# Minibinder substitutions against a pyruvate synthase

The target was pyruvate synthase from candidate division WS1 bacterium.

Target sequence: MSDMVEVRWHGRGGQGAKTASYILAVAAAEQGWQVQAFPEYGAERRGAPMKSYVRMSHGPLRLRSAVQEPSVVVVLDGTLVAGEHVAAGVPADGLILLNGTEDPAALKQRLGLPDTVKVGVVDATTIATETIGRPIPNTPMLGALAKLGDIVSLQAAEAAVRKTLGTKLAPAVVEGNMQAIQRAYEEVKVA

Starting binder: QEEDEEEQARLYALAEEIADIMFDEFIKEYFGDGILDLEQIEFSQDIYFEMVEELFYILEELYNR

Here is the predicted structure of the unmutated complex.
Amino acid sequence: MSDMVEVRWHGRGGQGAKTASYILAVAAAEQGWQVQAFPEYGAERRGAPMKSYVRMSHGPLRLRSAVQEPSVVVVLDGTLVAGEHVAAGVPADGLILLNGTEDPAALKQRLGLPDTVKVGVVDATTIATETIGRPIPNTPMLGALAKLGDIVSLQAAEAAVRKTLGTKLAPAVVEGNMQAIQRAYEEVKVA
Amino acid sequence: QEEDEEEQARLYALAEEIADIMFDEFIKEYFGDGILDLEQIEFSQDIYFEMVEELFYILEELYNR
């Protein structure tokens, strides 16, 4: 029970939260975690708020319930902050990662979060545009997560992207994703 | 030529949207509560990308009529 990590992804349809959550699960599994992934079904319209979840543990996963207390929350679209209660259930030692340009200390204060909660911010959309050629912020956020989340290494995240996408996309796009992950790892700011 | 590239990007995005809808229904039909373990995650991602590519091919052929 005590070794379980749960991650909640917030995004809008078309921003790749489901794919990124699956890639995170693959990365965690490469590091020896037992994993589950499950999107919030029915939120497929482009632009609509959606959630996706990853559960991981070093022991067997027999739990089949919803994620209520995520240790980590990843927010792909800052417009969700006001209406989606993105900090709900996050513990005092949790992590919130946001795709955006806001100063993380200002964001932490605006959300009323305890000092013990880490808040990371990185401009994943700009990174994705400049590296992958599409403004879809999902894979760069894996780099930010590797930096701050203490659950998967940068190497595991990169390997999972290659495993999941490497035969599906053009080699240049795969390499763009690698660059995006590395940039987000280097550029994420934390408070 | 830019208009053709923009239209292909729109067709690809449409393929992704359709695939997302079909994929959710597939997962619910085949995997019960929708909670996937590693093997199911990997299988489902292979299926998802195949759906996107097939839908894009179909949409591209329809566009070119």
């Amino acid at each position: 029970m005590s070794d379980m990590v749960e991650v909640r992804w917030h995004g809008r349809g078309g921003q790749g939260a489901k794919t990124a959550s699956y890639i995170l699960a693959v990365a965690a599994a490469e590091q020896g975690w037992q994993v589950q992934a499950f999107p919030e079904y029915g939120a497929e319209r482009r632009g609509a708020p959606m959630k996706s979840y990853v559960r991981m543990s070093h022991g067997p996963l027999r739990l089949r319930s919803a994620v209520q207390e995520p240790s980590v929350v990843v927010v792909l679209d800052g417009t969700l902050v006001a209406g989606e209660h993105v900090a709900a259930g996050v513990p005092a030692d949790g992590l919130i990662l946001l795709n955006g340009t806001e100063d993380p200390a200002a964001l932490k204060q605006r959300l009323g979060l305890p000092d013990t909660v880490k808040v990371g911010v990185v401009d994943a959309t700009t990174i994705a545009t400049e590296t992958i050629g599409r403004p879809i912020p999902n894979t760069p956020m894996l780099g930010a997560l590797a930096k701050l989340g203490d659950i998967v290494s940068l190497q595991a995240a990169e390997a999972a992207v290659r495993k999941t996408l490497g035969t599906k996309l053009a080699p240049a796009v795969v390499e763009g994703n690698m660059q995006a992950i590395q940039r987000a790892y280097e550029e994420v700011k934390v408070a | 030529q830019e208009e053709d590239e923009e239209e292909q990007a729109r067709l690809y995005a449409l393929a992704e949207e359709i695939a997302d809808i079909m994929f959710d229904e597939f997962i619910k039909e085949y995997f019960g509560d929708g909670i996937l373990d590693l093997e199911q995650i990997e299988f489902s991602q292979d299926i998802y990308f195949e759906m996107v590519e097939e839908l894009f091919y179909i949409l591209e052929e329809l566009y070119n009529r």

All structures and binding outcomes here were computed, and none was checked by experiment.

## The binder's loop and flanking helices

The first trial combined E16K and L36I. E16 had formed a salt bridge with target R134, while L36 lay against target Y22 and shared a backbone hydrogen bond with target A37. The predicted interface was worse than that of the current lead, the starting binder. No reliable pose emerged, perhaps because lysine repelled the arginine or branched isoleucine disturbed the backbone pairing.

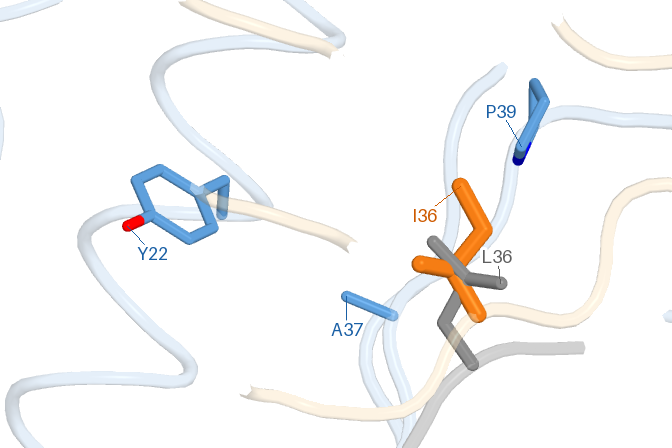
L36I near target Y22, A37 and P39, with the old side chain gray, the new one orange and target residues blue. These views use one predicted model apiece and draw its polar contacts as dashes; a bond that most other predictions lack is treated as absent in the text.

D33V and L36K replaced a salt-bridge partner of target R64 and the same leucine. This binder was a weaker predicted hit than the current lead. Its placement was uncertain, and losing either the charge pair or the hydrophobic contact could have been responsible.

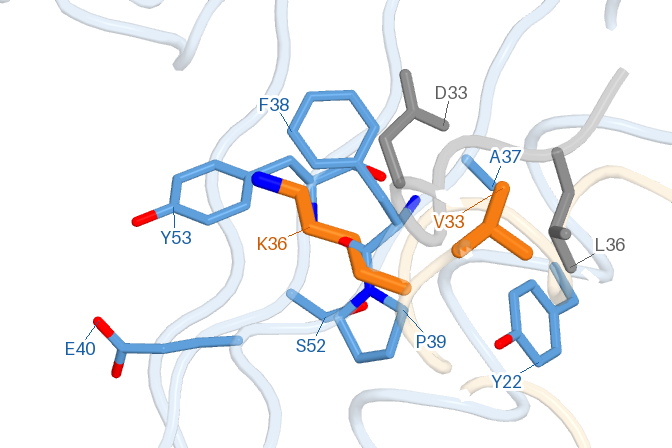
L36K and D33V, laid onto the earlier pose, near target Y22, A37, F38 and E40.

Next came D24W and I27V. Both original residues touched target Y41, and D24 also paired with target K18 while sitting near like-charged target E44. Together the substitutions tended to leave predicted binding alone, and neither was kept. W24 met target Y22, V27 made no steady contact, and binder Y12 gained target G14 and I136. New packing may have offset the lost interactions.

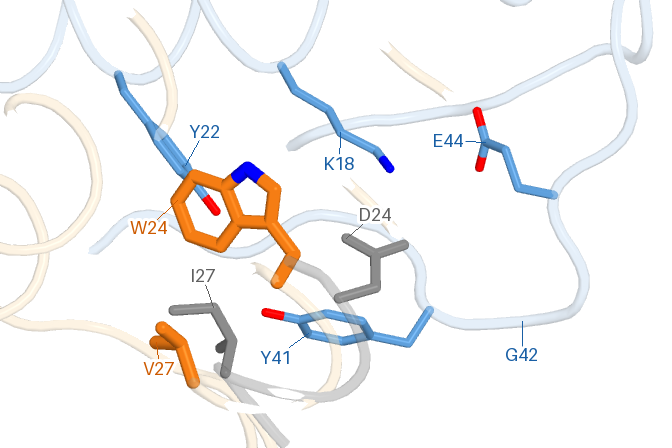
D24W and I27V near target K18, Y22, Y41 and E44.

D33N and D46M removed salt bridges to target R64 and K168, respectively. I'd call the pair a loser for predicted binding. The variant had no dependable pose, suggesting that at least one of those charges mattered.

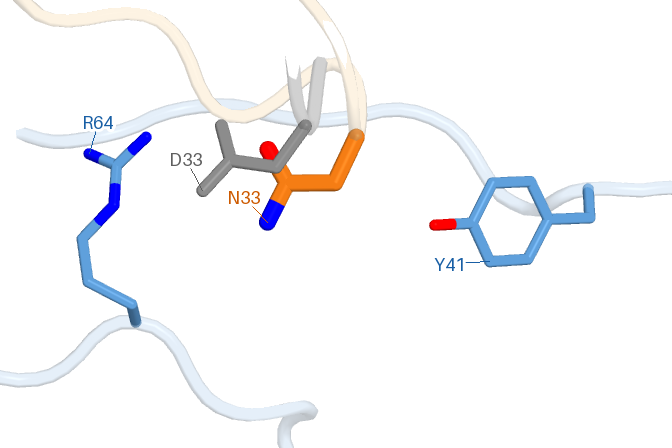
D33N near target Y41 and R64.

F23W and D33W enlarged a residue resting on target Y22 and the partner of target R64. Predicted binding was worse than the current lead's, again without a trustworthy pose. Every D33 replacement had now fared badly, hinting that its charge helped, though none was tested alone.

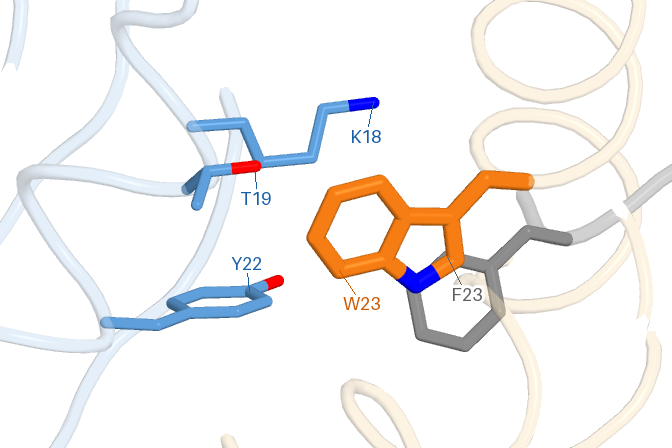
F23W near target K18, T19 and Y22.

## The faces of both helices

E16I and Q45L replaced the helix 1 partner of target R134 and a helix 2 glutamine touching target Y22 and T164. The modelled interface was better, and this became the current lead. I16 settled against target G14 and I136, while L45 kept the glutamine's contacts and added target T19. Nonpolar side chains probably suited these patches because they cost less to bury.

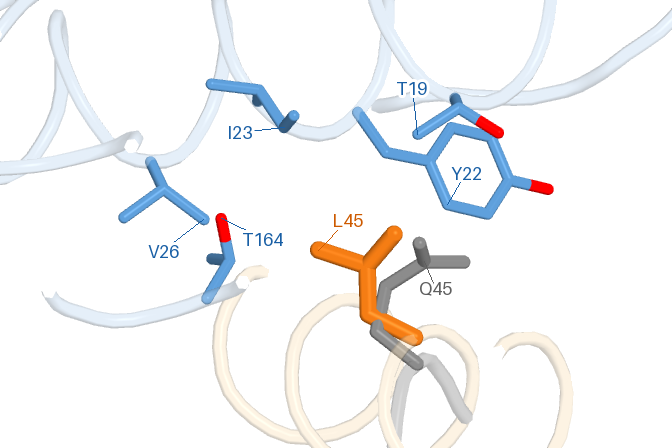
Q45L near target T19, Y22, I23 and T164.

E17R and E50R reversed charges that had paired with target R46 and K168, respectively. E17 had also touched target G13 and hydrogen-bonded to the backbone of target G47. The result was a weaker predicted hit than the current lead. R17 sat beside like-charged target R46 and R50 lost steady contact, so electrostatics was the likely cause.

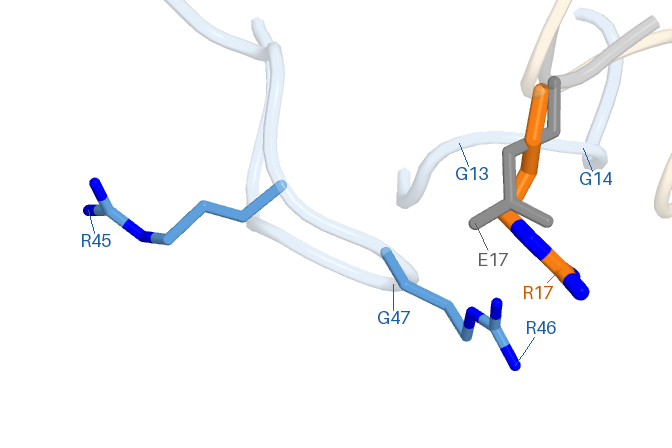
E17R near target G13, G14, R46 and G47.

I21E and F49K changed a residue grazing target E44 and a ring lying against target T19, T164, L165 and K168. These tended to worsen predicted binding. E21 made only glancing contacts, K49 kept just target T164, gaining a hydrogen bond to its backbone, and binder I16 lost target I136. Lysine may have been unwelcome near target K168.

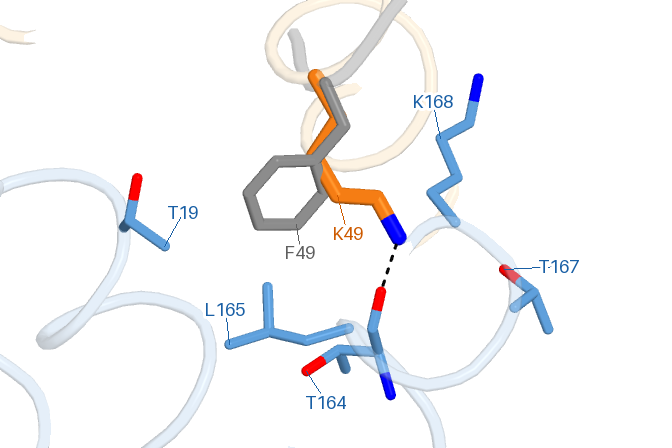
F49K near target T19, T164, L165 and K168.

E17P and F23L altered the partner of target R46 and a ring now only brushing target K18 and Y22. I'd call this neutral for predicted binding, and the current lead stayed. P17 still touched target R46, and L23 rested on target K18. The salt bridge at binder position 17 appeared dispensable here.

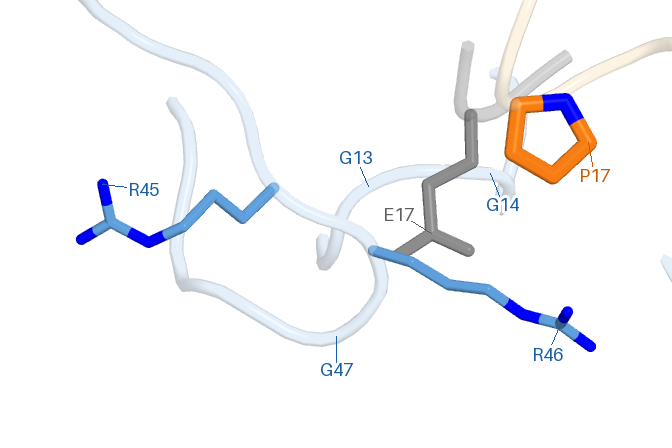
E17P near target G13, G14, R46 and G47.

A13I enlarged an alanine barely reaching target G14 and I136, while F49E replaced the ring between target T19 and K168. Predicted binding was better than the current lead's, so both were carried forward. I13 packed against both of the alanine's neighbours. E49 hydrogen-bonded to target T19 and retained target L165 and K168. Fuller packing, an acid near lysine, or both could explain the gain.

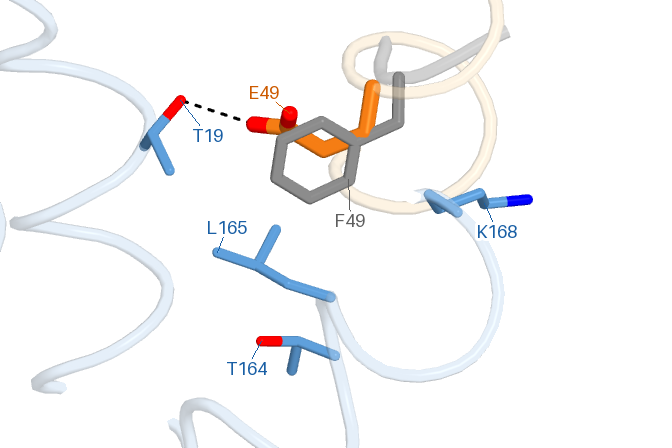
F49E near target T19, T164, L165 and K168.

I16E and L45Q restored two starting residues, replacing the isoleucine on target G14 and I136 and the leucine on target T19, Y22 and T164. The predicted interface was far worse than the current lead's, with no credible pose. This reinforced the value of the hydrophobic pair without separating their contributions.

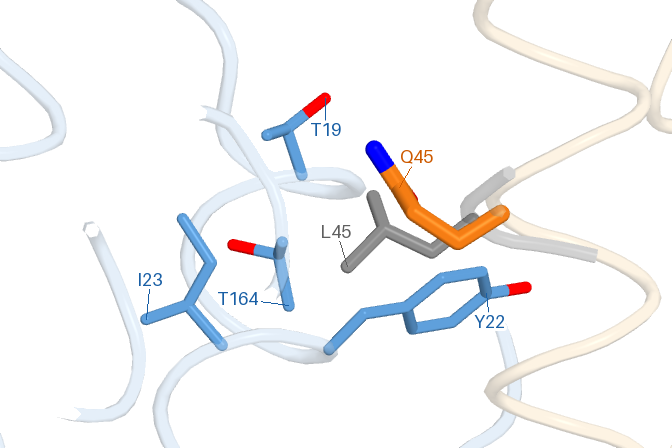
L45Q near target T19, Y22, I23 and T164.

I27V and F31S shrank a residue touching target Y41 and another with no steady contact. This binder was a stronger predicted hit and became the current lead. Both new residues only skimmed target Y41, with V27 also grazing target Y22 and P39. Elsewhere, binder D37 paired with target R64, and binder D20 and I41 reached target K18 and V35, respectively. Smaller side chains may have let the neighbouring loop settle, though the direct contacts explained little.

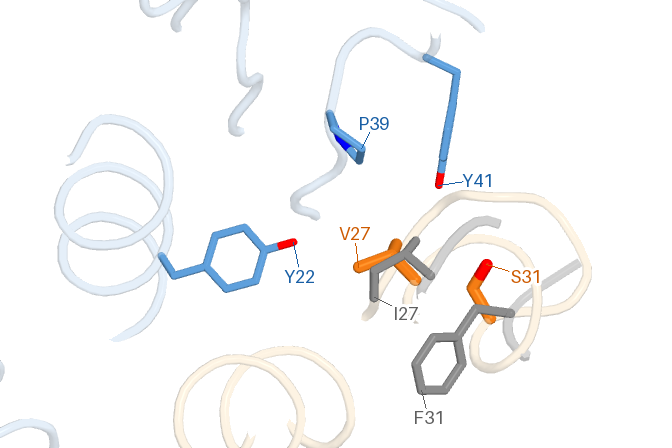
I27V and F31S near target Y22, P39 and Y41.

## Helix 1 and the target's glycine-rich loop

E17Q and M22E changed the residue contacting target G13 and R46 and a methionine with no steady target contact. The combination tended to worsen predicted binding. Q17 traded its salt bridge for a hydrogen bond to the backbone of target G13, E22 stayed off the target, and binder G34 lost its hydrogen bond to target Y41. Charging position 22 might have disturbed the binder's own packing.

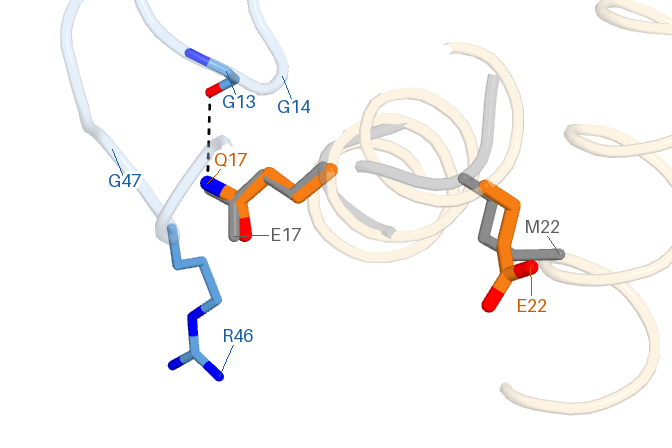
E17Q and M22E with target G13, G14, R46 and G47.

E17Q returned with L14E, which replaced a leucine just reaching target R46. I'd call these neutral for predicted binding, and neither was adopted. Q17 still touched target G13 and R46, while E14 took over the salt bridge. Either that compensated, or M22E had been the previous trial's main liability.

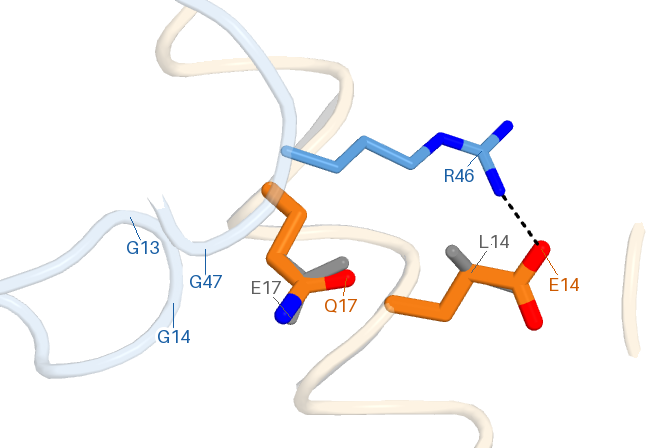
E17Q and L14E near target G13, G14, R46 and G47.

Y12H and D20E came next. Y12 had rested on target R134 and I136, while D20 touched target K18 and hydrogen-bonded to the backbone of target G14. Predicted binding fell below the current lead's. The pose shifted, with H12 moving to target L169 and V173 and E20 hydrogen-bonding to target T19. Binder I13 and I16 both lost target G14, which plausibly accounted for the decline.

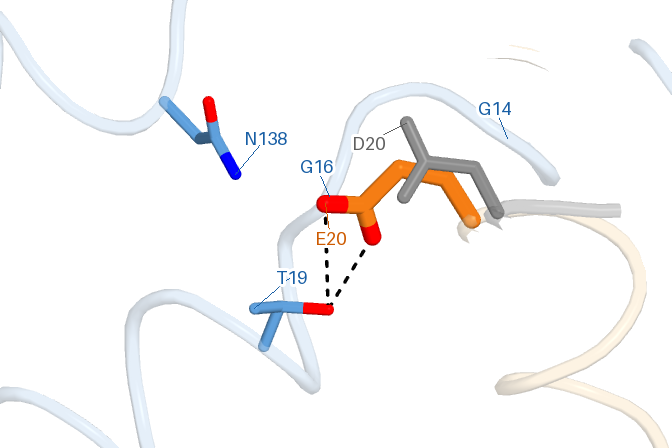
D20E, with the old binder laid onto the new pose, near target G14, G16, T19 and N138.

I13K and D37N replaced the isoleucine on target G14, P135 and I136 and a loop partner of target R64. The predicted interface was worse than the current lead's. K13 lost target P135, and N37 merely brushed target V35. Either poorer nonpolar packing or the missing salt bridge could have mattered.

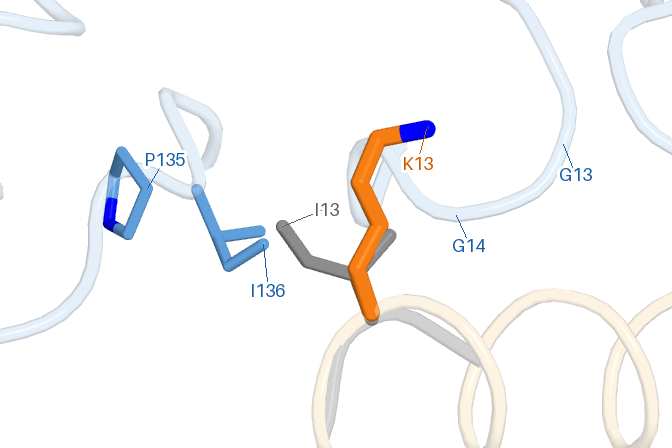
I13K near target G13, G14, P135 and I136.

## The whole interface

The best design carried A13I, E16I, I27V, F31S, Q45L and F49E. It was predicted to bind far better than the start, with a confidently modelled interface.

Final binder: QEEDEEEQARLYILAIEIADIMFDEFVKEYSGDGILDLEQIEFSLDIYEEMVEELFYILEELYNR

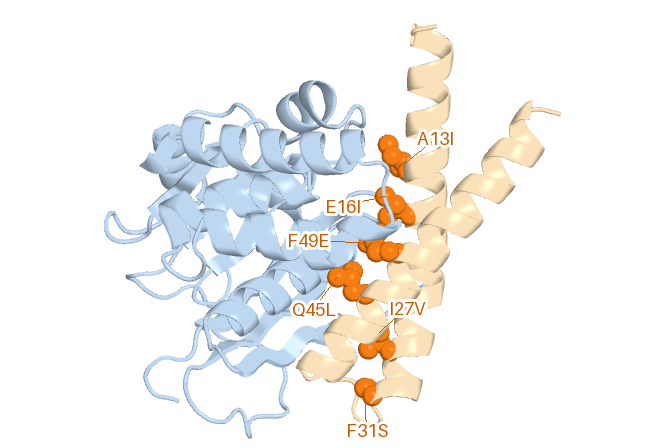
The final complex, with the target pale blue, the binder pale orange and side chains differing from the start as orange spheres.

Although every substitution was tested in a pair, the predictions favored aliphatic side chains at binder positions 13 and 16, against target G14 and I136, and at 45, against target Y22 and T164. They also favored retaining binder Y12, D20 and L36, with smaller residues at 27 and 31.

Acids suited the target's basic patches: binder D33 and D37 at target R64, and binder D46, E50 and E49 around target K168, with E49 also accepting a hydrogen bond from target T19. Binder positions 17 and 24 appeared more forgiving. The predictions argued against positive charges facing the target's lysines and arginines, polar residues on its hydrophobic patches, and stripping the loop of its acids.